Reshaping an antibody interface on flagellar protein FliT

The helical site on FliT, a flagellar protein from Vibrionaceae, mixes exposed leucines and phenylalanines with many acidic side chains and a few basic ones. A binder has to cover the greasy patches while accommodating the charges around them. Here an antibody Fv faces that problem. All structures and outcomes come from computation, not from experiment.

Target sequence: MSLDDVEVQMKHYIDSLEEFREVLFKRQLQWFELVEQQLDLMTPDKRREIAPYISEFNEDLAQLNTLIPNISEPLNHRLVLLRRYLNDD

Starting Fv: VH: QVQLRESGPGLVKPSQTLSLTCTVSGDPIIKKGIFWNWIRQRPGRGLEWIGYIEPDGITLYNPSLRSRIAISLETAKNQLSLRLSSVSAADTAIYYCARQVMRREGDLVVQYFDFWGQGTLVTVSS VL: DIQMTQSPSSLSASVGDRVTITCRASHNVLNQLNWYQQKPGKAPKLLIYAASRLHSGVPSRFSGSGSRTDFTLTISSLQPEDFAAYYCQQLGVWPFTFGQGTRLEIK

The two are predicted to dock like this:
């Protein structure tokens, strides 16, 4: 495997992370719809009781949505630096 | 036609709690695919998202303000509220409420704020 | 937080001009970008959602393009009612963030 092949594989890995984030984003809408359907089957008192737990879970999912760009951006920067190195020498 | 209107005191003292109400008319606040948001516009700093609440009381807050925010619904009055504790001069802003739609459009998830209130100025000063 | 940088910060133009405003995100926000118009003393008004989709009732002279990090709002032939502030908003990464705004003024 050459350094050019390494660059291509790095790009594929970064692209795969972004594709996964798109999947997670679609799953988030499905999650909101599912939760709404289940809450419709509950009494108002039960809905109020569980809402804070759903809110905490949604906050955790929102953090996951932030995590991938915080990882993929530094990786992309390292890819740009490798490409410049390969082109200069 | 959906209309939103913010109300509350225009002046709040430092360290106190800012409390605002948004009254929704022309549509019930209990509506699927709808999130009710608070946004503020501070002098020289532009627009800042505060957080939202869903009809069933499920919330999401901006992490920068999370420890000081409470958003709630008053369903009987078709209202949502914002409480922001321990205010300082940095919390002086125009506060808006807004309706967020989130839905499918073809293969995409789309989301946007289609109705906003007029905004209410809150000044934090001794 | 995702920084949303608009260019230019202000712009002078004449009625009939073609105007382009850009919005750059510090990280990939997918297609989750909206454009709003705000006139003095008024609430923001939705123009474009999902980067390029025109909101109902918005004149067709407004268009949006771009994806991921680089987005553009275009007004093809400026009208007197278009002089306002314009904001982009990303909803692809928590928390939602707005650009600093672009003020479009009469030349």
């Amino acid at each position: 495997m050459s350094l050019d092949d390494v660059e291509v594989q790095m790009k594929h890995y970064i692209d795969s992370l972004e594709e996964f984030r798109e999947v997670l984003f679609k799953r988030q809408l499905q999650w909101f719809e599912l939760v709404e359907q289940q809450l419709d089957l509950m009494t108002p008192d039960k809905r109020r009781e569980i809402a804070p737990y759903i809110s905490e879970f949604n906050e955790d999912l929102a953090q996951l949505n932030t995590l991938i760009p915080n990882i993929s951006e530094p990786l992309n920067h390292r890819l740009v630096l490798l490409r410049r190195y390969l082109n200069d020498d | 036609q959906v209309q939103l209107r913010e109300s509350g005191p225009g002046l709040v003292k430092p360290s106190q709690t800012l409390s605002l109400t948004c009254t929704v008319s022309g549509d019930p606040i209990i509506k699927k695919g709808i999130f009710w948001n608070w946004i503020r516009q501070r002098p020289g700093r532009g627009l800042e998202w505060i957080g939202y609440i869903e009809p069933d009381g499920i919330t999401l807050y901006n992490p920068s303000l999370r420890s000081r925010i409470a958003i709630s619904l008053e369903t009987a009055k078709n209202q949502l509220s914002l409480r922001l504790s321990s205010v300082s001069a940095a919390d002086t802003a125009i506060y808006y409420c807004a309706r967020q739609v989130m839905r499918r459009e073809g293969d995409l998830v789309v989301q946007y704020f289609d109705f906003w209130g007029q905004g209410t100025l809150v000044t934090v000063s001794s | 937080d995702i920084q949303m940088t608009q260019s230019p910060s202000s712009l002078s133009a004449s009625v009939g001009d073609r105007v382009t405003i850009t919005c750059r995100a510090s990280h990939n926000v997918l297609n989750q970008l909206n454009w709003y118009q705000q006139k003095p003393g008024k609430a923001p008004k939705l123009l474009i959602y999902a980067a390029s989709r025109l909101h109902s009732g918005v004149p067709s002279r407004f268009s949006g393009s771009g994806s991921r990090t680089d987005f553009t709002l275009t007004i093809s032939s400026l009208q007197p009612e278009d002089f306002a502030a314009y904001y982009c908003q990303q909803l692809g990464v928590w928390p939602f963030t707005f650009g600093q705004g672009t003020r479009l003024e009469i030349k």

The prefixes H: and L: mark the binder's heavy and light chains, each numbered sequentially, and unprefixed residues belong to FliT. Each round is compared with the baseline, the best design so far.

Round 1 tries H:K32H + L:N28K + L:V93T. H:K32 lies against E36 and forms a salt bridge with D40, L:N28 hydrogen-bonds to E18 and R21, and L:V93 touches T66 and P69. Predicted affinity stands far below that of the baseline. The variant cannot be placed reliably on FliT, so its contacts are unknown. Disrupted polar pairings may contribute, but no single substitution can be blamed.

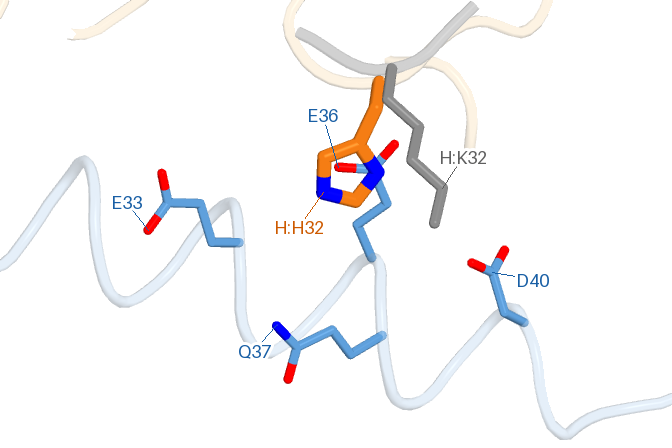
H:K32H overlaid on the earlier pose near E36 and D40, with the old side chain gray, the new one orange and target residues blue. Each close-up shows one of several predicted models, with close polar atoms joined by dashes; some don't hold up in repeat predictions, and the text doesn't count them.

Round 2 tries H:G33D + L:V93W + L:W94T. H:G33 grazes E36, L:V93 touches T66 and P69, and L:W94 covers A62 and Q63, with backbone hydrogen bonds to N65 and T66. The modelled interface is plausibly much less stable. Again no dependable structure emerges. Moving the bulky tryptophan one place along CDR-L3 could spoil its fit, and the aspartate could repel E36.

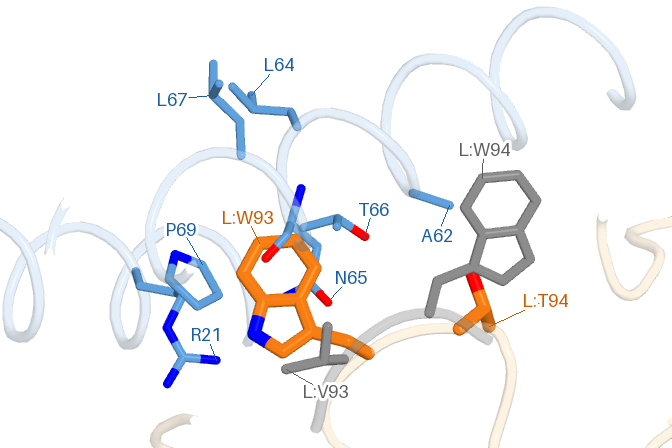
L:V93W + L:W94T overlaid on the earlier pose near A62, N65, T66 and P69.

Round 3 tries H:D56N in CDR-H2, where the aspartate rests on L39, close to the similarly charged D40. Predicted binding strength seems higher than for the baseline, and the substitution is kept. Asparagine preserves the L39 contact, which H:I58 now shares. Since an amide has nearly the shape of a carboxylate without its charge, relief of repulsion is the likely reason.

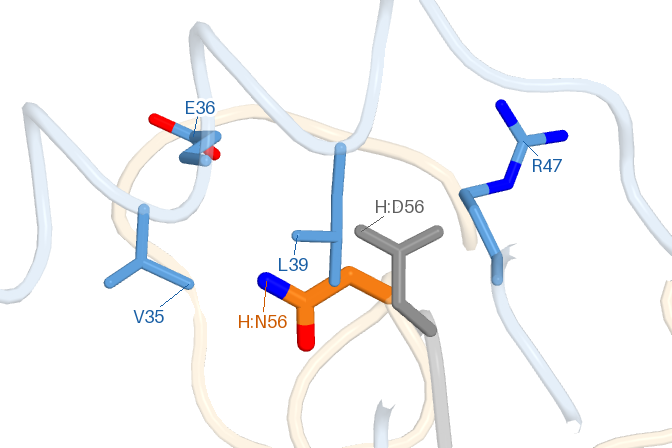
H:D56N beside V35, E36, L39 and R47.

Round 4 tries H:F35R + H:N56L + H:M102L. The old residues touch a hydrophobic patch: H:F35 at F32, H:N56 at L39, and H:M102 at L29 and F32. The variant does essentially nothing to predicted binding, and the baseline stays. Both leucines preserve those contacts, and H:L56 adds R47, but the arginine largely lets go of F32. Gains and losses may cancel.

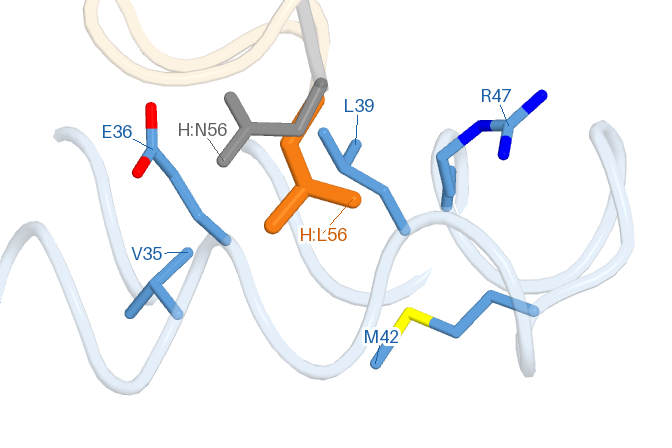
H:N56L beside L39, M42 and R47.

Round 5 tries H:G57E + L:F96W. The CDR-H2 glycine only brushes A51 and S55, and the CDR-L3 phenylalanine has no lasting target contact. Computed affinity stands above that of the baseline, so both are carried forward. H:E57 forms a salt bridge with R48, a plausible source of the gain. L:W96 stays off the target, but nearby L:W94 now pairs backbone to backbone with N65, so the light chain may contribute too.

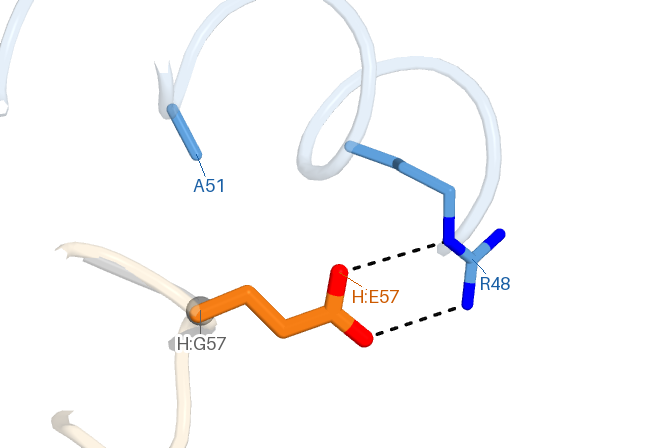
H:G57E beside R48 and A51.

Round 6 tries H:L60M + L:L30R + L:W94A. H:L60 touches E59 and A62, L:L30 lies across E18, R21 and F25, and L:W94 rests on A62 and N65. The modelled interface is plausibly far less stable. Methionine keeps its neighbours and adds N58, while arginine pairs with E22 but approaches the positive R21. Alanine gives up the tryptophan's packing and backbone hydrogen bonds, a loss that one new salt bridge probably cannot repay.

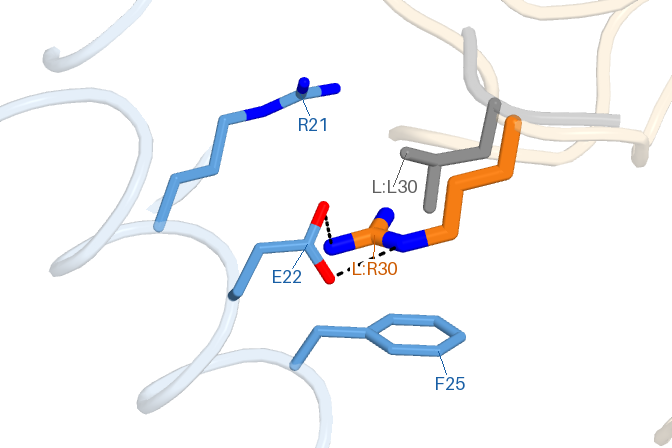
L:L30R near R21, E22 and F25, with the old binder overlaid on the new pose.

Round 7 tries H:I58L + L:L91F. H:I58 sits against A51, I54 and S55, while L:L91 scarcely reaches F25. Expected binding strength seems level with the baseline, which is retained. H:L58 trades S55 for L39, and L:F91 still only skims F25. This looks like an exchange of comparable contacts.

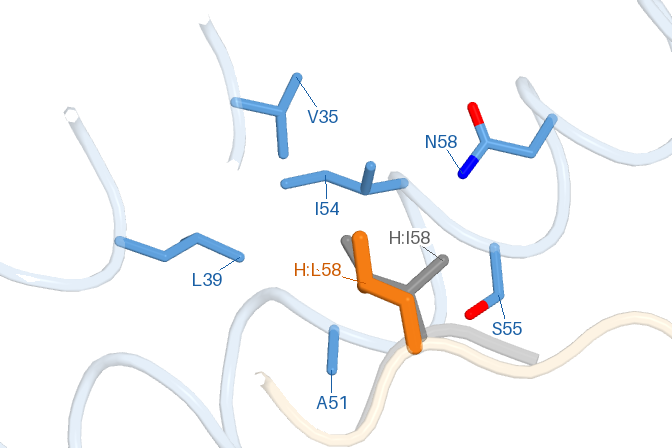
H:I58L among L39, A51, I54 and S55.

Round 8 tries H:G33N + H:F35Y + H:R104Y. The H:G33 backbone hydrogen-bonds to E36, H:F35 touches F32, and H:R104 rests on L29 while pairing with E33. The variant is predicted to reduce binding. H:Y35 keeps F32, and H:Y104 contacts K26 and L29, but the E36 bond and E33 salt bridge disappear. Glycine permits unusual backbone angles, so replacing it may strain CDR-H1.

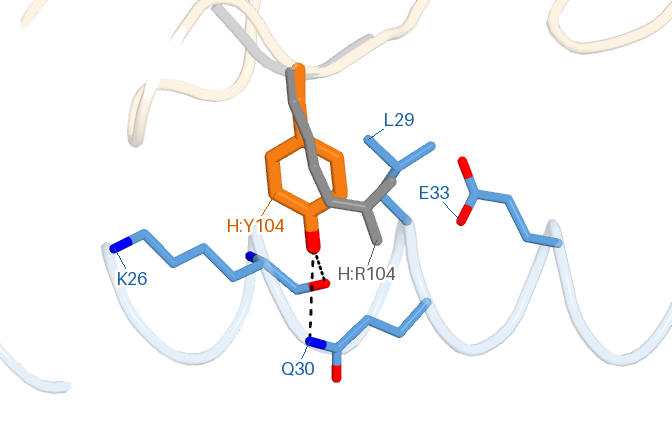
H:R104Y beside K26, L29 and E33.

Round 9 tries H:F35L + H:L60Y, changing the residue on F32 and the one on E59 and A62. Predicted affinity falls far below that of the baseline. Both replacements keep the same partners, so the contacts do not explain a drop this large.

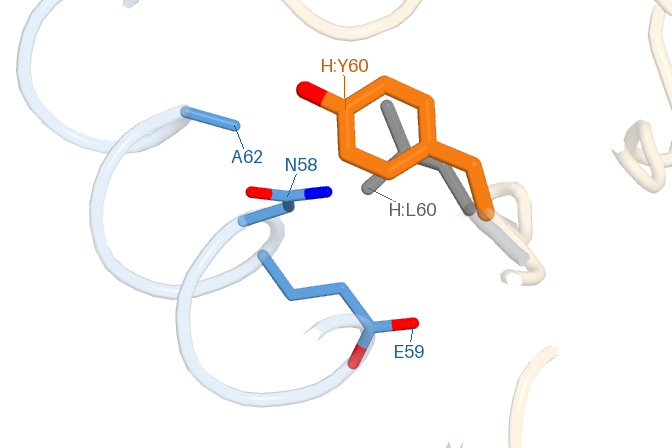
H:L60Y beside N58, E59 and A62.

Round 10 tries H:R103D + L:H27K + L:G92Y. H:R103 grazes L29, L:H27 contacts P69, N70 and E73, and the L:G92 backbone hydrogen-bonds to R21. The computed interface is plausibly much less stable. The aspartate remains peripheral, lysine adds a salt bridge to E73, and tyrosine settles against R21 and F25. Meanwhile L:L30 slips from E18 and R21 toward E22, suggesting that the new ring displaces existing packing.

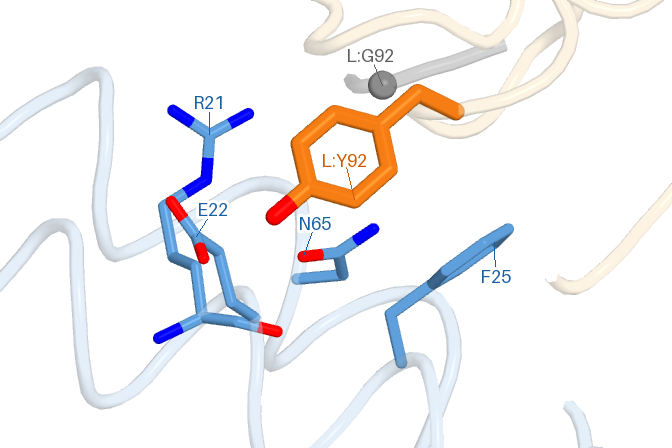
L:G92Y among R21, F25 and N65.

Round 11 tries H:L108I, at a CDR-H3 position with no persistent target contact. Predicted binding strength seems unchanged, and the baseline stays. Isoleucine does not engage FliT either, which probably explains the indifference.

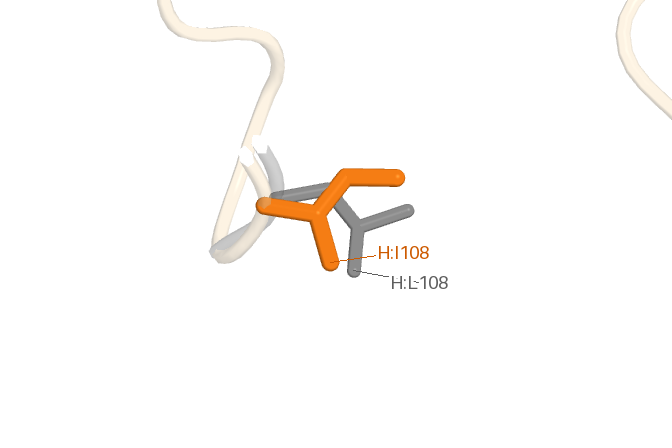
H:L108I, with no target residue near enough to show.

Round 12 tries H:G33R + L:L30F. The glycine's backbone bonds to E36, and the leucine spans E18, R21 and F25. The computed effect is to reduce binding. Arginine keeps the backbone bond and adds a salt bridge to E36. Phenylalanine touches R21 and E22 but leaves E18 and F25, and light-chain hydrogen bonds to N65 and N70 vanish. Those losses may outweigh the new charge pair.

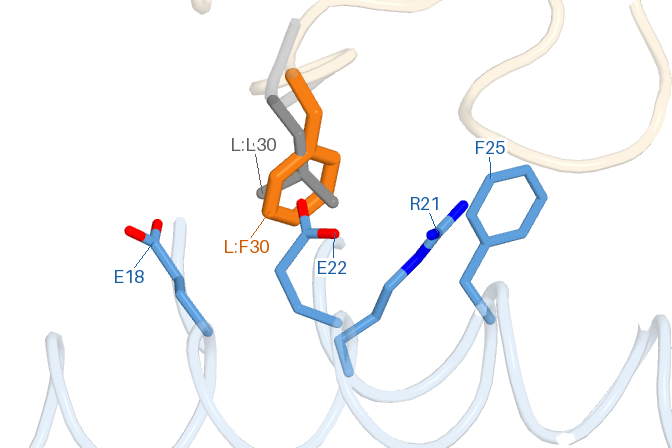
L:L30F among E18, R21, E22 and F25.

Round 13 tries H:E54T + H:P55L + L:H55Q. H:E54 lightly brushes F32 and N58, and the other two have no regular target partner. Predicted affinity stands above that of the baseline, and all three are kept. None of the new residues holds a target contact, but nearby H:N56 gains a hydrogen bond to D40 and leans on R47. Replacing proline may let CDR-H2 settle differently, and removing glutamate may suit this acidic surface, though the effects cannot be separated.

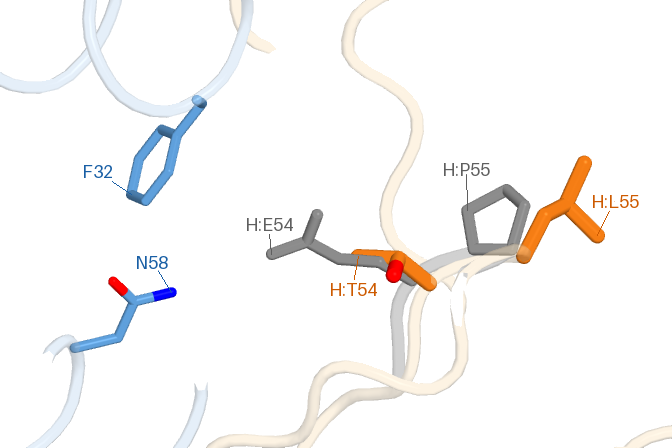
H:E54T + H:P55L with F32 and N58.

Round 14 tries H:R104E, reversing the charge of the CDR-H3 residue that touches L29 and pairs with E33. The modelled interface is plausibly as stable as before, and the baseline is retained. Glutamate only skims K26 and L29, while H:Y52 gains a hydrogen bond to N58, and H:T54 and H:N56 bond to E36. Either these compensate, or the original salt bridge contributes little.

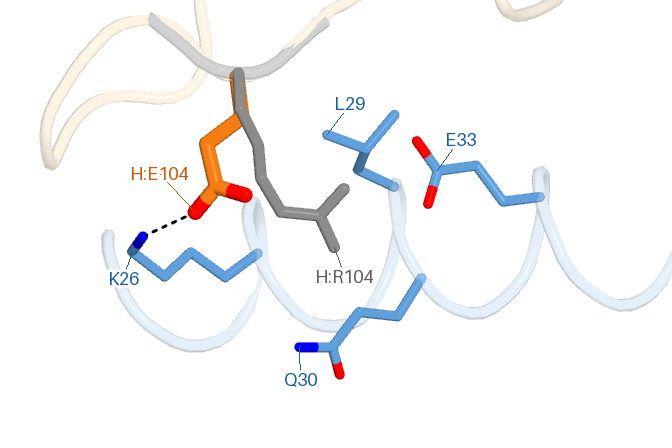
H:R104E beside K26, L29 and E33.

Round 15 tries L:V93L in CDR-L3, where valine rests on P69. Predicted binding strength seems lower than for the baseline. Leucine also reaches R21 and N65, but L:L30 loses E18, and the framework residue L:R68 loses its salt bridge to that glutamate. The longer side chain may nudge the light chain out of a better position.

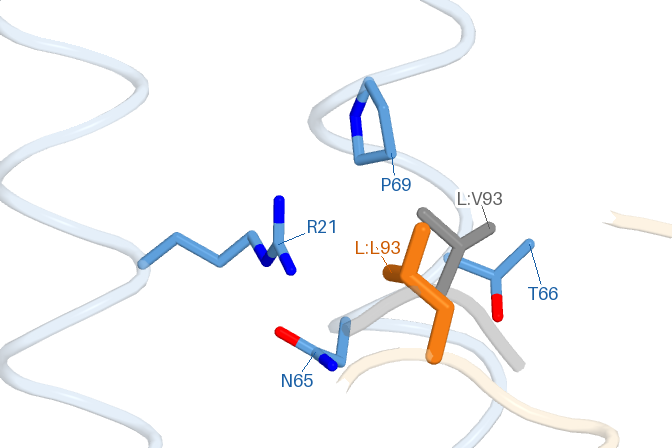
L:V93L among R21, N65, T66 and P69.

The best design overall comes from round 13 and carries H:E54T + H:P55L + H:D56N + H:G57E + L:H55Q + L:F96W. It is predicted to bind far better than the starting Fv, and its interface is modelled with confidence.

Final Fv: VH: QVQLRESGPGLVKPSQTLSLTCTVSGDPIIKKGIFWNWIRQRPGRGLEWIGYITLNEITLYNPSLRSRIAISLETAKNQLSLRLSSVSAADTAIYYCARQVMRREGDLVVQYFDFWGQGTLVTVSS VL: DIQMTQSPSSLSASVGDRVTITCRASHNVLNQLNWYQQKPGKAPKLLIYAASRLQSGVPSRFSGSGSRTDFTLTISSLQPEDFAAYYCQQLGVWPWTFGQGTRLEIK

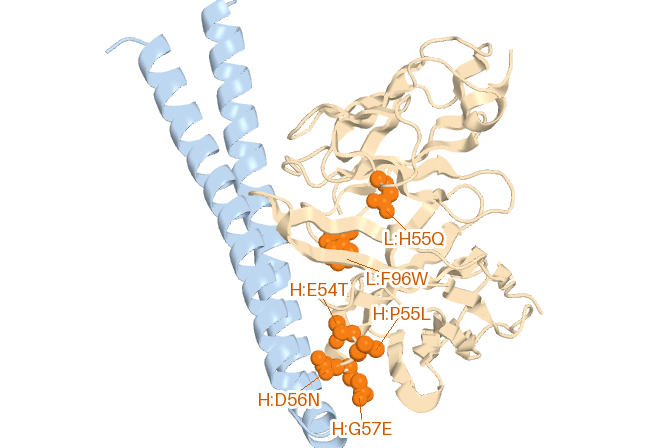
The whole final complex, with FliT pale blue, the binder pale orange and the substituted side chains as orange spheres.

The predictions favor a CDR-H2 matched to the local charges. The clearest evidence supports a neutral residue at H:56 beside D40. Glutamate at H:57 facing R48, and threonine and leucine at H:54 and H:55, are supported only in combinations. Hydrophobic coverage comes from H:F35, H:M102 and H:V109 over F25, L29 and F32, with H:I58 on L39 and I54 and H:L60 against E59. The charge at H:104 appears negotiable.

On the light chain, the predictions favor keeping asparagine at L:28, leucine at L:30, and the glycine, valine and tryptophan at L:92 to L:94. They argue against enlarging L:V93 and, less directly, against shrinking L:W94 or replacing L:G92 or H:G33. At this site, an added contact is a poor bargain when it appears to unseat its neighbours.